Mutating a minibinder against a DinB-like protein

The binder covers a mostly helical surface on a DinB-like domain-containing protein from a Phycisphaerae bacterium. Aromatic and aliphatic side chains make up much of this patch, with a few charged groups among them. The 64-residue minibinder lays two helices, joined by a loop, across it.

Target sequence: MDPSTLAQTVRYTEGLFTRFLEGFDEASRARQAPDLPNHPIWLLGHCGFSMNRVAAEFDGAPIAGDYYIEGDGSSGTPALFDITSIRIRSIPHDDPNLYPSLETGRACFHDAIERLANAAANSTRDWLQQEIDMHGTLLTRGDQVIRLCFHNGYHAGQLGDLRRAIGLPRVIA

Starting binder: SDDEEIDEFIRQLQAFIAFLLRLLTEKGGSLTEEEREGALFMIAAAMEMIEELREEKRRRHHHH

A model of the two together, with the target as the first chain:
């Protein structure tokens, strides 16, 4: 698996993901629809955090404290995601004041994309081929990066569903 | 030129799609359902962007 191909793949998912944010703004960043609880600011934070967690394993630096705090799920600010409020299986809250601004969420997601892409680009082939155990599933370090690209796609699909539910134009015709 | 930039971006998106399709073929059995759906969604989004880029090229040629 080629480090530069992985990095390019990560970066392409950003543009494809963020197209689905068109039409949302600060007033609508926590907008939900029936049976569609995952709102734009949650999706940015969730995907950004997921990428930062893997990137930290690659580059050895801590998860970026500039965007995150550990709280009880209600400690988010205009500048910081409460990790408890955006982790896997969390239930997004409809109060936008529990989440950062959309501008901050987009910056967080972008910085996570660049961090993960740079971590992949700076990896050796031996590192990328190293097997790890993720909760009973054996995969390579390279597979971790690929699965995050697919994770971004899955959540971009949720943005697509939300757009349709609230009457925004389709991105994919 | 603008046409050359569009053509290069189309080639990059085509290579991205080919790479994702290869991964689905080689690793699809080890992916979760959500991961497969995500890969297919990214492929579809990339295909849509290619069509938009091709339309942009056609539009620019009509203005000349």
């Amino acid at each position: 698996m080629d480090p530069s191909t992985l990095a390019q793949t990560v970066r392409y998912t950003e543009g494809l993901f963020t197209r689905f944010l068109e039409g949302f703004d600060e007033a609508s960043r926590a907008r939900q629809a029936p049976d569609l609880p995952n709102h734009p600011i949650w999706l940015l934070g969730h995907c950004g955090f997921s990428m930062n967690r893997v990137a930290a394993e690659f580059d050895g630096a801590p998860i970026a404290g500039d965007y995150y705090i550990e709280g009880d799920g209600s400690s988010g600010t205009p500048a910081l995601f409460d990790i408890t409020s955006i982790r896997i299986r969390s239930i997004p809250h409809d109060d936008p004041n529990l989440y950062p601004s959309l501008e901050t969420g987009r910056a967080c997601f972008h910085d996570a994309i660049e961090r993960l892409a740079n971590a992949a680009a700076n990896s050796t082939r031996d590192w990328l081929q190293q097997e790890i155990d993720m909760h009973g599933t054996l995969l390579t370090r390279g597979d971790q990066v690929i699965r995050l690209c697919f994770h971004n796609g899955y959540h971009a699909g949720q943005l697509g569903d939300l757009r349709r539910a609230i009457g925004l134009p389709r991105v994919i015709a | 030129s603008d046409d050359e930039e569009i053509d290069e971006f189309i080639r990059q998106l085509q290579a991205f799609i080919a790479f994702l399709l290869r991964l689905l073929t080689e690793k699809g059995g080890s992916l979760t359902e959500e991961e497969r759906e995500g890969a297919l969604f990214m492929i579809a989004a990339a295909m849509e962007m290619i069509e938009e880029l091709r339309e942009e090229k056609r539009r620019r040629h009509h203005h000349h």

All structures here are computed, and every change in binding is a prediction rather than a measurement. Each candidate is made from and compared with the reference, the best design so far. Mutations are always in the binder, and target residues are marked as such.

Candidate 1. Leu23→Gln + Glu35→His. In the first helix, Leu23 rests on target Ile146 and Phe150; in the second, Glu35 meets the same ring and forms a salt bridge with target Arg147. The candidate is predicted to bind better and becomes the reference. Gln23 keeps only target Ile146, while His35 touches both of the glutamate's partners without the bridge. These contacts do not explain the gain.

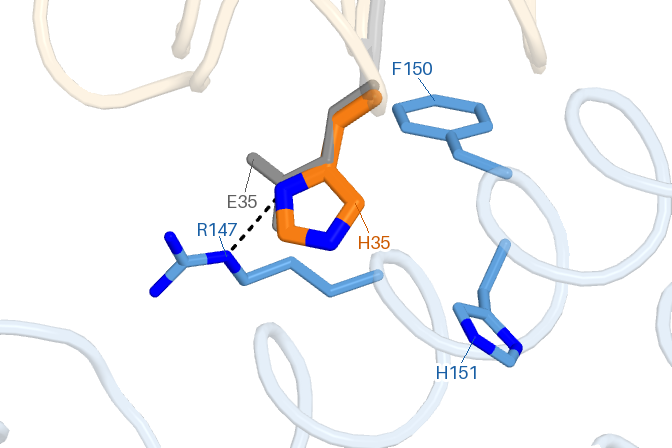
Glu35→His beside target Arg147, Phe150 and His151, with the old side chain gray, the new one orange and target residues blue. Dashes in these pictures mark polar contacts in a single prediction; the text follows the consensus of the predictions, so the two can differ.

Candidate 2. Ala44→Ser + Glu52→Tyr. Both lie in the second helix, where Ala44 grazes target Ile172 and Glu52 pairs with target Arg19. Predicted binding is worse. Ser44 sits much as alanine did, but Tyr52 finds no stable partner, so the lost salt bridge is the likely cost.

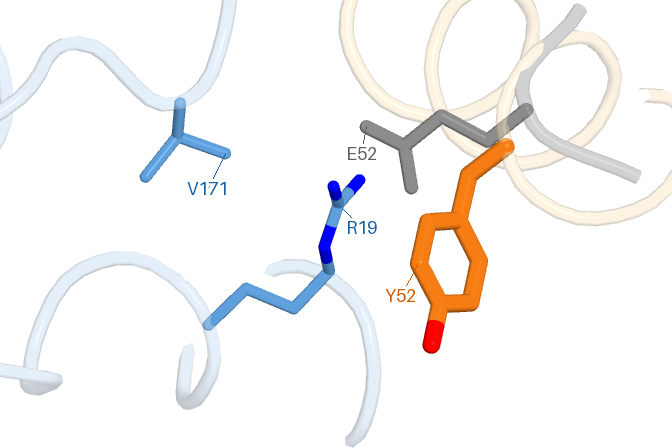
Glu52→Tyr with target Arg19 and Val171.

Candidate 3. Phe16→His + Met42→Val. From the first helix, Phe16 covers target Thr9, Tyr12, Thr13 and Leu16; from the second, Met42 reaches target Thr13, Leu16, Asn152 and Gly153. This pair is predicted to bind far worse. His16 touches target Gln8 and hydrogen-bonds to target Thr9, while Val42 meets only target Tyr12. A polar ring and a short branched chain probably cannot fill the space the larger hydrophobic residues leave.

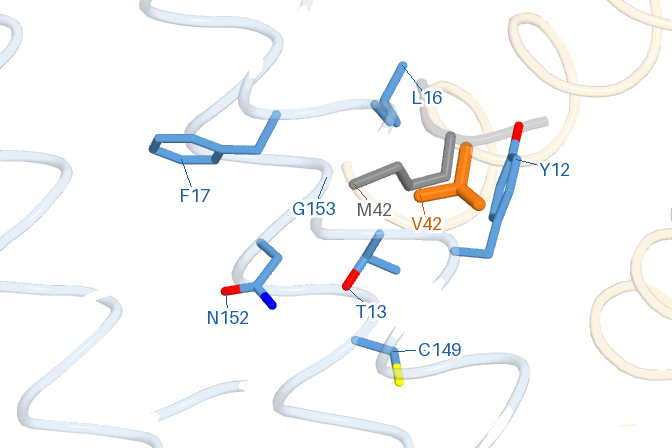
Met42→Val amid target Tyr12, Thr13, Leu16, Asn152 and Gly153.

Candidate 4. Phe16→Ser + Leu31→Met. Phe16 spans the patch around target Tyr12, and Leu31, in the loop, leans on target Phe150. The candidate is predicted to bind far worse, and its position on the target is uncertain. Losing the ring plausibly leaves a gap, though the loop mutation may contribute.

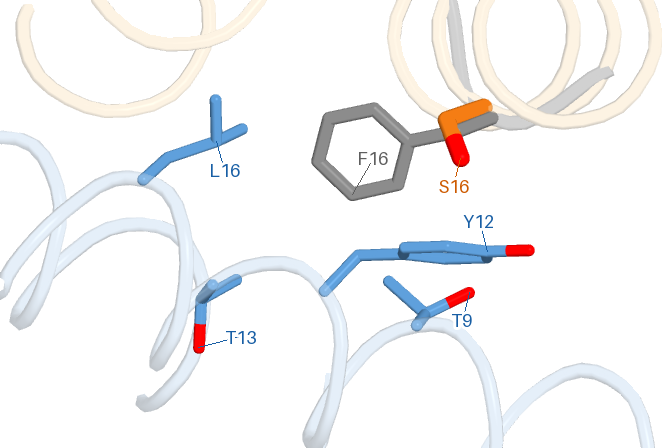
Phe16→Ser laid onto the reference pose, with target Thr9, Tyr12, Thr13 and Leu16.

Candidate 5. Glu37→Lys + Glu48→Ile. These second-helix glutamates touch target Tyr154 and Ile172, respectively. The prediction is for worse binding. Both replacements keep those partners, although binder Ala45 loses target Phe20. Removing two negative charges may be unfavorable near the target's arginines, but the contacts give no clear cause.

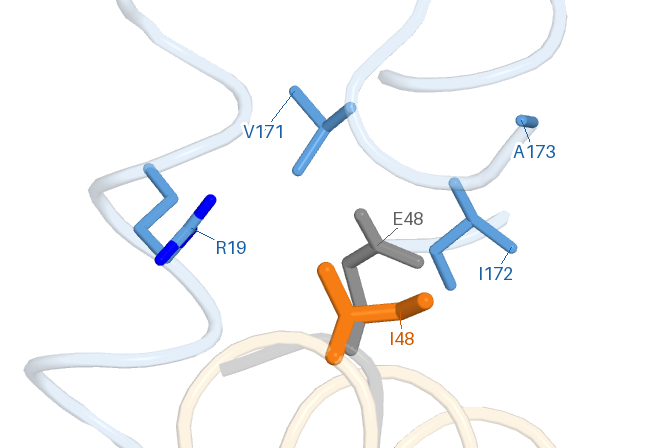
Glu48→Ile near target Arg19, Val171, Ile172 and Ala173.

Candidate 6. Gln12→Val + His35→Trp. Gln12, in the first helix, hydrogen-bonds to target Tyr12, and His35 lies against target Arg147 and Phe150. Predicted binding is far worse, with no reliable model of the complex. Valine's side chain cannot hydrogen-bond and suits helices poorly, while tryptophan may be too bulky; either could be responsible.

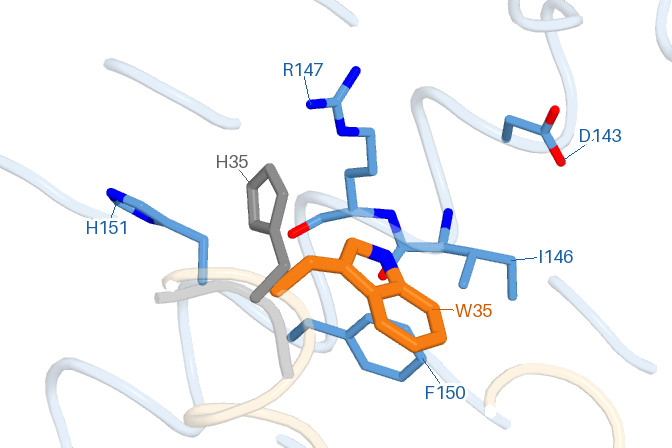
His35→Trp laid onto the reference pose, near target Arg147, Phe150 and His151.

Candidate 7. Phe19→Thr + Phe41→Met. Phe19, in the first helix, contacts target Met1, Thr5, Leu6, Thr9 and Ile146. Phe41, in the second, lies over target Phe20, Gly153, Ala156, Gly157 and Ile172. The candidate is predicted to bind far worse and cannot be placed with confidence. Glycine and alanine leave room on a helix for a flat ring, which may be why Phe41 fits, but either phenylalanine could account for the loss.

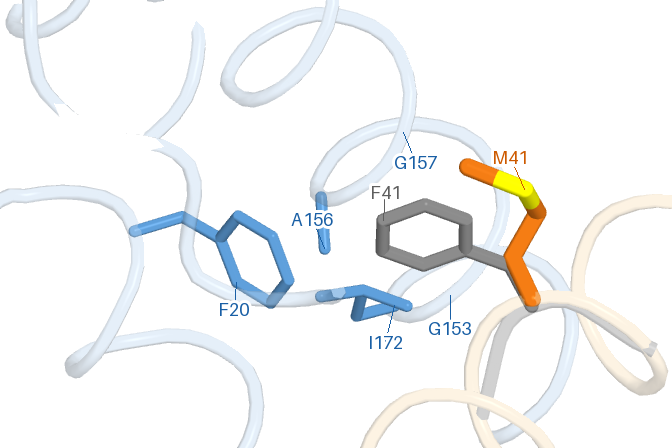
Phe41→Met laid onto the reference pose, with target Phe20, Gly153, Ala156, Gly157 and Ile172.

Candidate 8. Lys27→Met + Ala39→Gly. Lys27, late in the first helix, forms a salt bridge with target Asp143, and Ala39, in the second, touches target Phe150. This design is predicted to bind better and becomes the reference. Met27 lies along target Asp143, Ile146 and Arg147. Gly39 only grazes target Phe150, which binder Leu24 now reaches, and His35 trades target Arg147 for His151. Methionine's packing may outweigh an exposed ion pair, or glycine may let the binder settle closer.

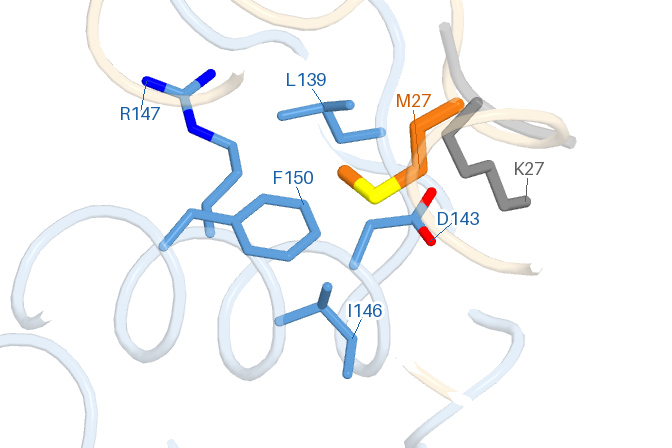
Lys27→Met with target Asp143, Ile146, Arg147 and Phe150.

Candidate 9. Phe9→Met + Ala46→Phe. Phe9, in the first helix, just brushes target Tyr12, as Ala46, in the second, does target Leu16. The result is worse predicted binding. Met9 has no lasting contact, and Phe46 presses on target Tyr12. Gln12 loses its hydrogen bond and Phe16 loses target Thr13 and Leu16, suggesting that the added ring displaces useful contacts.

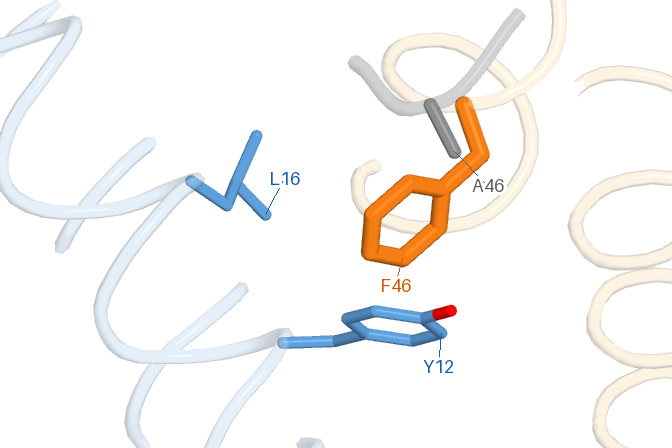
Ala46→Phe beside target Tyr12 and Leu16.

Candidate 10. Gln12→Lys + His35→Glu. Gln12 hydrogen-bonds to target Tyr12, and His35 touches target Phe150 and His151. Predicted binding is about the same, so the reference stays. Lys12 rests against the tyrosine, and Glu35 regains its bridge to target Arg147. Both mutations may be tolerated, or their effects may cancel.

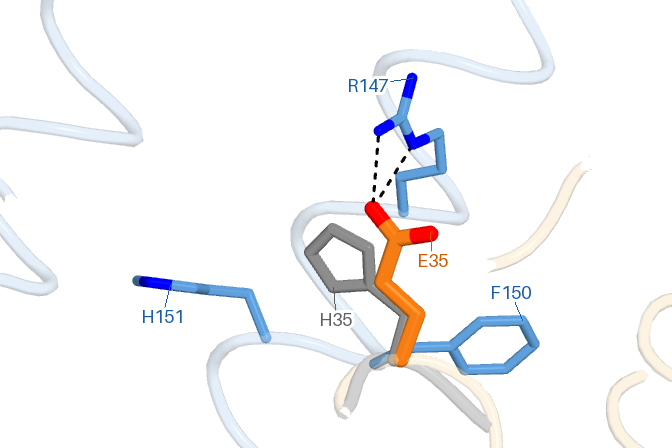
His35→Glu with target Arg147, Phe150 and His151.

Candidate 11. Met27→Arg + Glu34→Arg. Met27 spans target Asp143, Ile146 and Arg147, while Glu34, early in the second helix, hydrogen-bonds to target Tyr154. The candidate is predicted to bind worse. Arg34 preserves that bond; Arg27 pairs with target Asp143 but gives up methionine's other partners. This fits a preference for nonpolar packing at position 27, although the charge reversal at 34 may also matter.

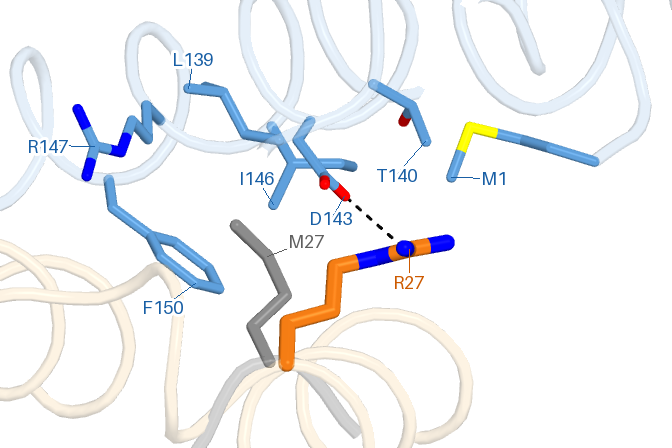
Met27→Arg among target Leu139, Asp143, Ile146 and Arg147.

Candidate 12. Phe19→Leu + Leu31→Arg. Phe19 links the target's N-terminal stretch to its Ile146, and Leu31 sits against target Phe150. Binding is predicted to be far worse. Leu19 retains only target Met1, Arg31 has no steady partner, and Glu34 loses its hydrogen bond. Hydrophobic packing erodes at both sites, which probably explains the drop.

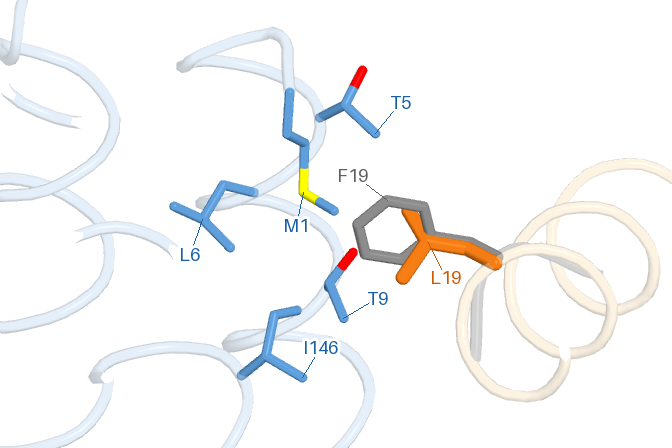
Phe19→Leu with target Met1, Thr5, Leu6, Thr9 and Ile146.

Candidate 13. Leu31→Ile + Gly39→Ser. Both residues adjoin target Phe150, the glycine only lightly. This candidate is predicted to bind far worse. Neither new residue holds a target contact, and binder Leu24 also leaves the ring. The fit here seems tight enough that a shifted branch or a small added side chain can upset it.

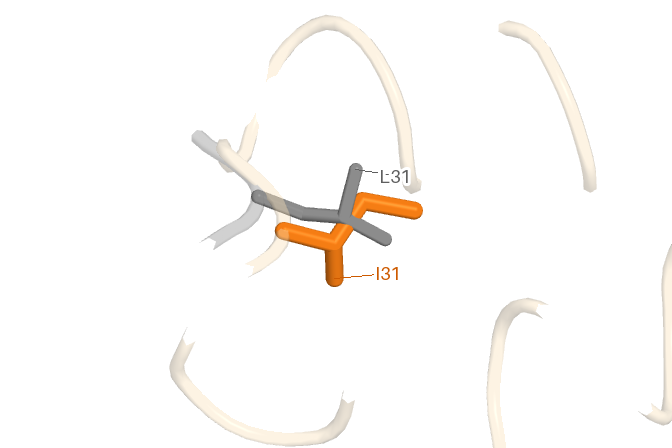
Leu31→Ile, with the reference binder laid onto the new pose.

Candidate 14. Gln12→Arg + Leu13→Lys. These first-helix neighbors meet target Tyr12, Gln12 through a hydrogen bond and Leu13 only faintly. Far worse binding is predicted, and no dependable placement emerges. Adjacent positive charges, or the loss of a leucine that supports the binder's fold, might be the cause; the contacts cannot say.

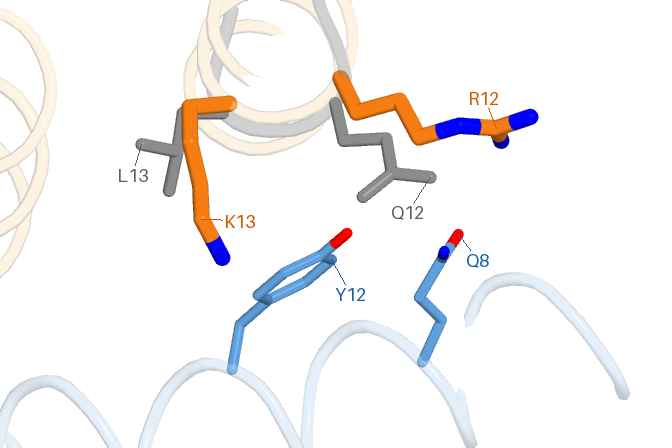
Gln12→Arg + Leu13→Lys laid onto the reference pose, with target Gln8 and Tyr12.

Candidate 15. Phe9→Met + His35→Ile. Phe9 skims target Tyr12, and His35 contacts target Phe150 and His151. The candidate is predicted to bind about as well as the reference and is not kept. Met9 again lacks a partner, while Ile35 keeps both of histidine's and adds target Arg147. Phe9 looks dispensable, which points to Ala46→Phe as the likelier problem in candidate 9.

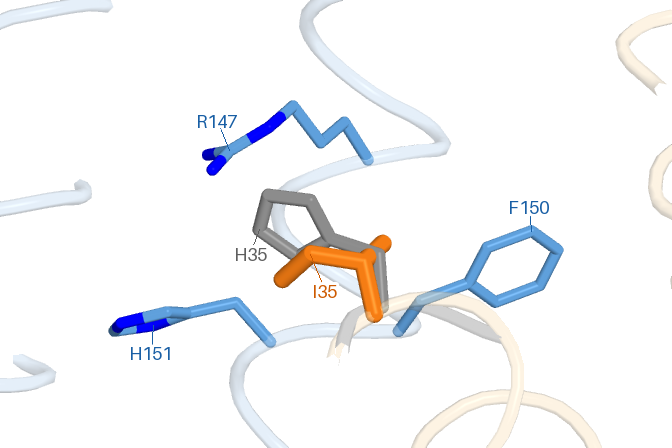
His35→Ile with target Arg147, Phe150 and His151.

Candidate 16. His35→Glu + Glu48→Ala. His35 lies by target Phe150 and His151, and Glu48 against target Ile172. Predicted binding is essentially unchanged, and the reference stands. Glu35 bridges to target Arg147 again, and Ala48 barely reaches target Val171 and Ile172. Unless the effects offset each other, neither that bridge nor a long side chain at 48 counts for much.

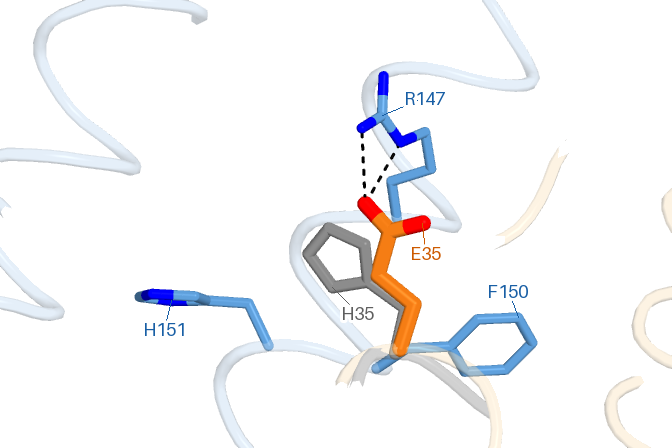
His35→Glu beside target Arg147, Phe150 and His151.

Candidate 17. Gln12→Lys + Ser30→Thr. Gln12 hydrogen-bonds to target Tyr12, while Ser30, in the loop, brushes target Thr137, Leu139 and Arg147. The pair is predicted to bind about the same and is not carried forward. Lys12 scarcely touches the tyrosine, and Thr30 settles against target Thr137 and Leu139. The lost bond and the added packing appear either minor or balanced.

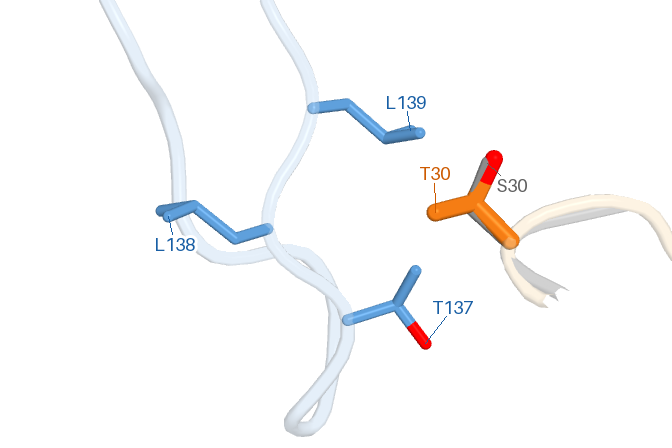
Ser30→Thr with target Thr137, Leu138 and Leu139.

The best design overall is candidate 8, which carries Leu23→Gln + Lys27→Met + Glu35→His + Ala39→Gly. It is predicted to bind far better than the starting binder, and its interface is modelled with confidence.

Final binder: SDDEEIDEFIRQLQAFIAFLLRQLTEMGGSLTEEHREGGLFMIAAAMEMIEELREEKRRRHHHH

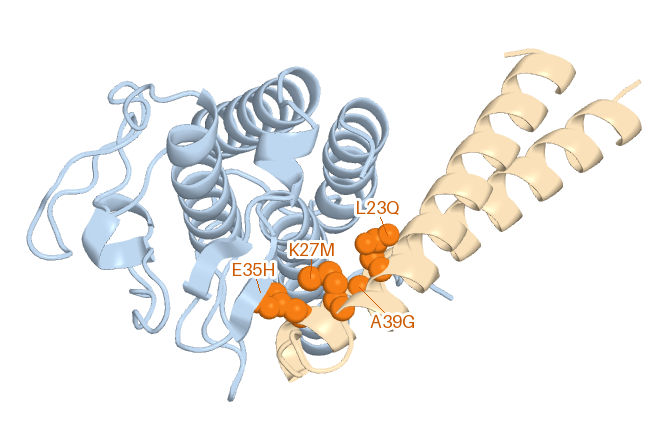
The whole final complex, with the target pale blue, the binder pale orange and side chains that differ from the start as orange spheres.

Against this target, the predictions favor closely fitted hydrophobic packing. Binder Phe16 and Phe19 cover the target helix bearing Thr9, while Phe41 and Met42 reach across to the helix bearing target Gly153. Every candidate that replaces one of them is predicted to bind far worse, though none is mutated alone. Around target Phe150, the favored arrangement has leucines at binder positions 20, 24 and 31, with glycine at 39. Methionine at 27 appears preferable to lysine or arginine.

Among polar contacts, the predictions favor keeping binder Glu52 paired with target Arg19. Binder position 35 appears to accept histidine, glutamate or isoleucine, and position 12 glutamine or lysine. The changes they discourage are shrinking the large hydrophobic side chains, replacing Leu31, adding bulky rings at 35 or 46, and swapping glutamates at 34 or 37 for positive residues.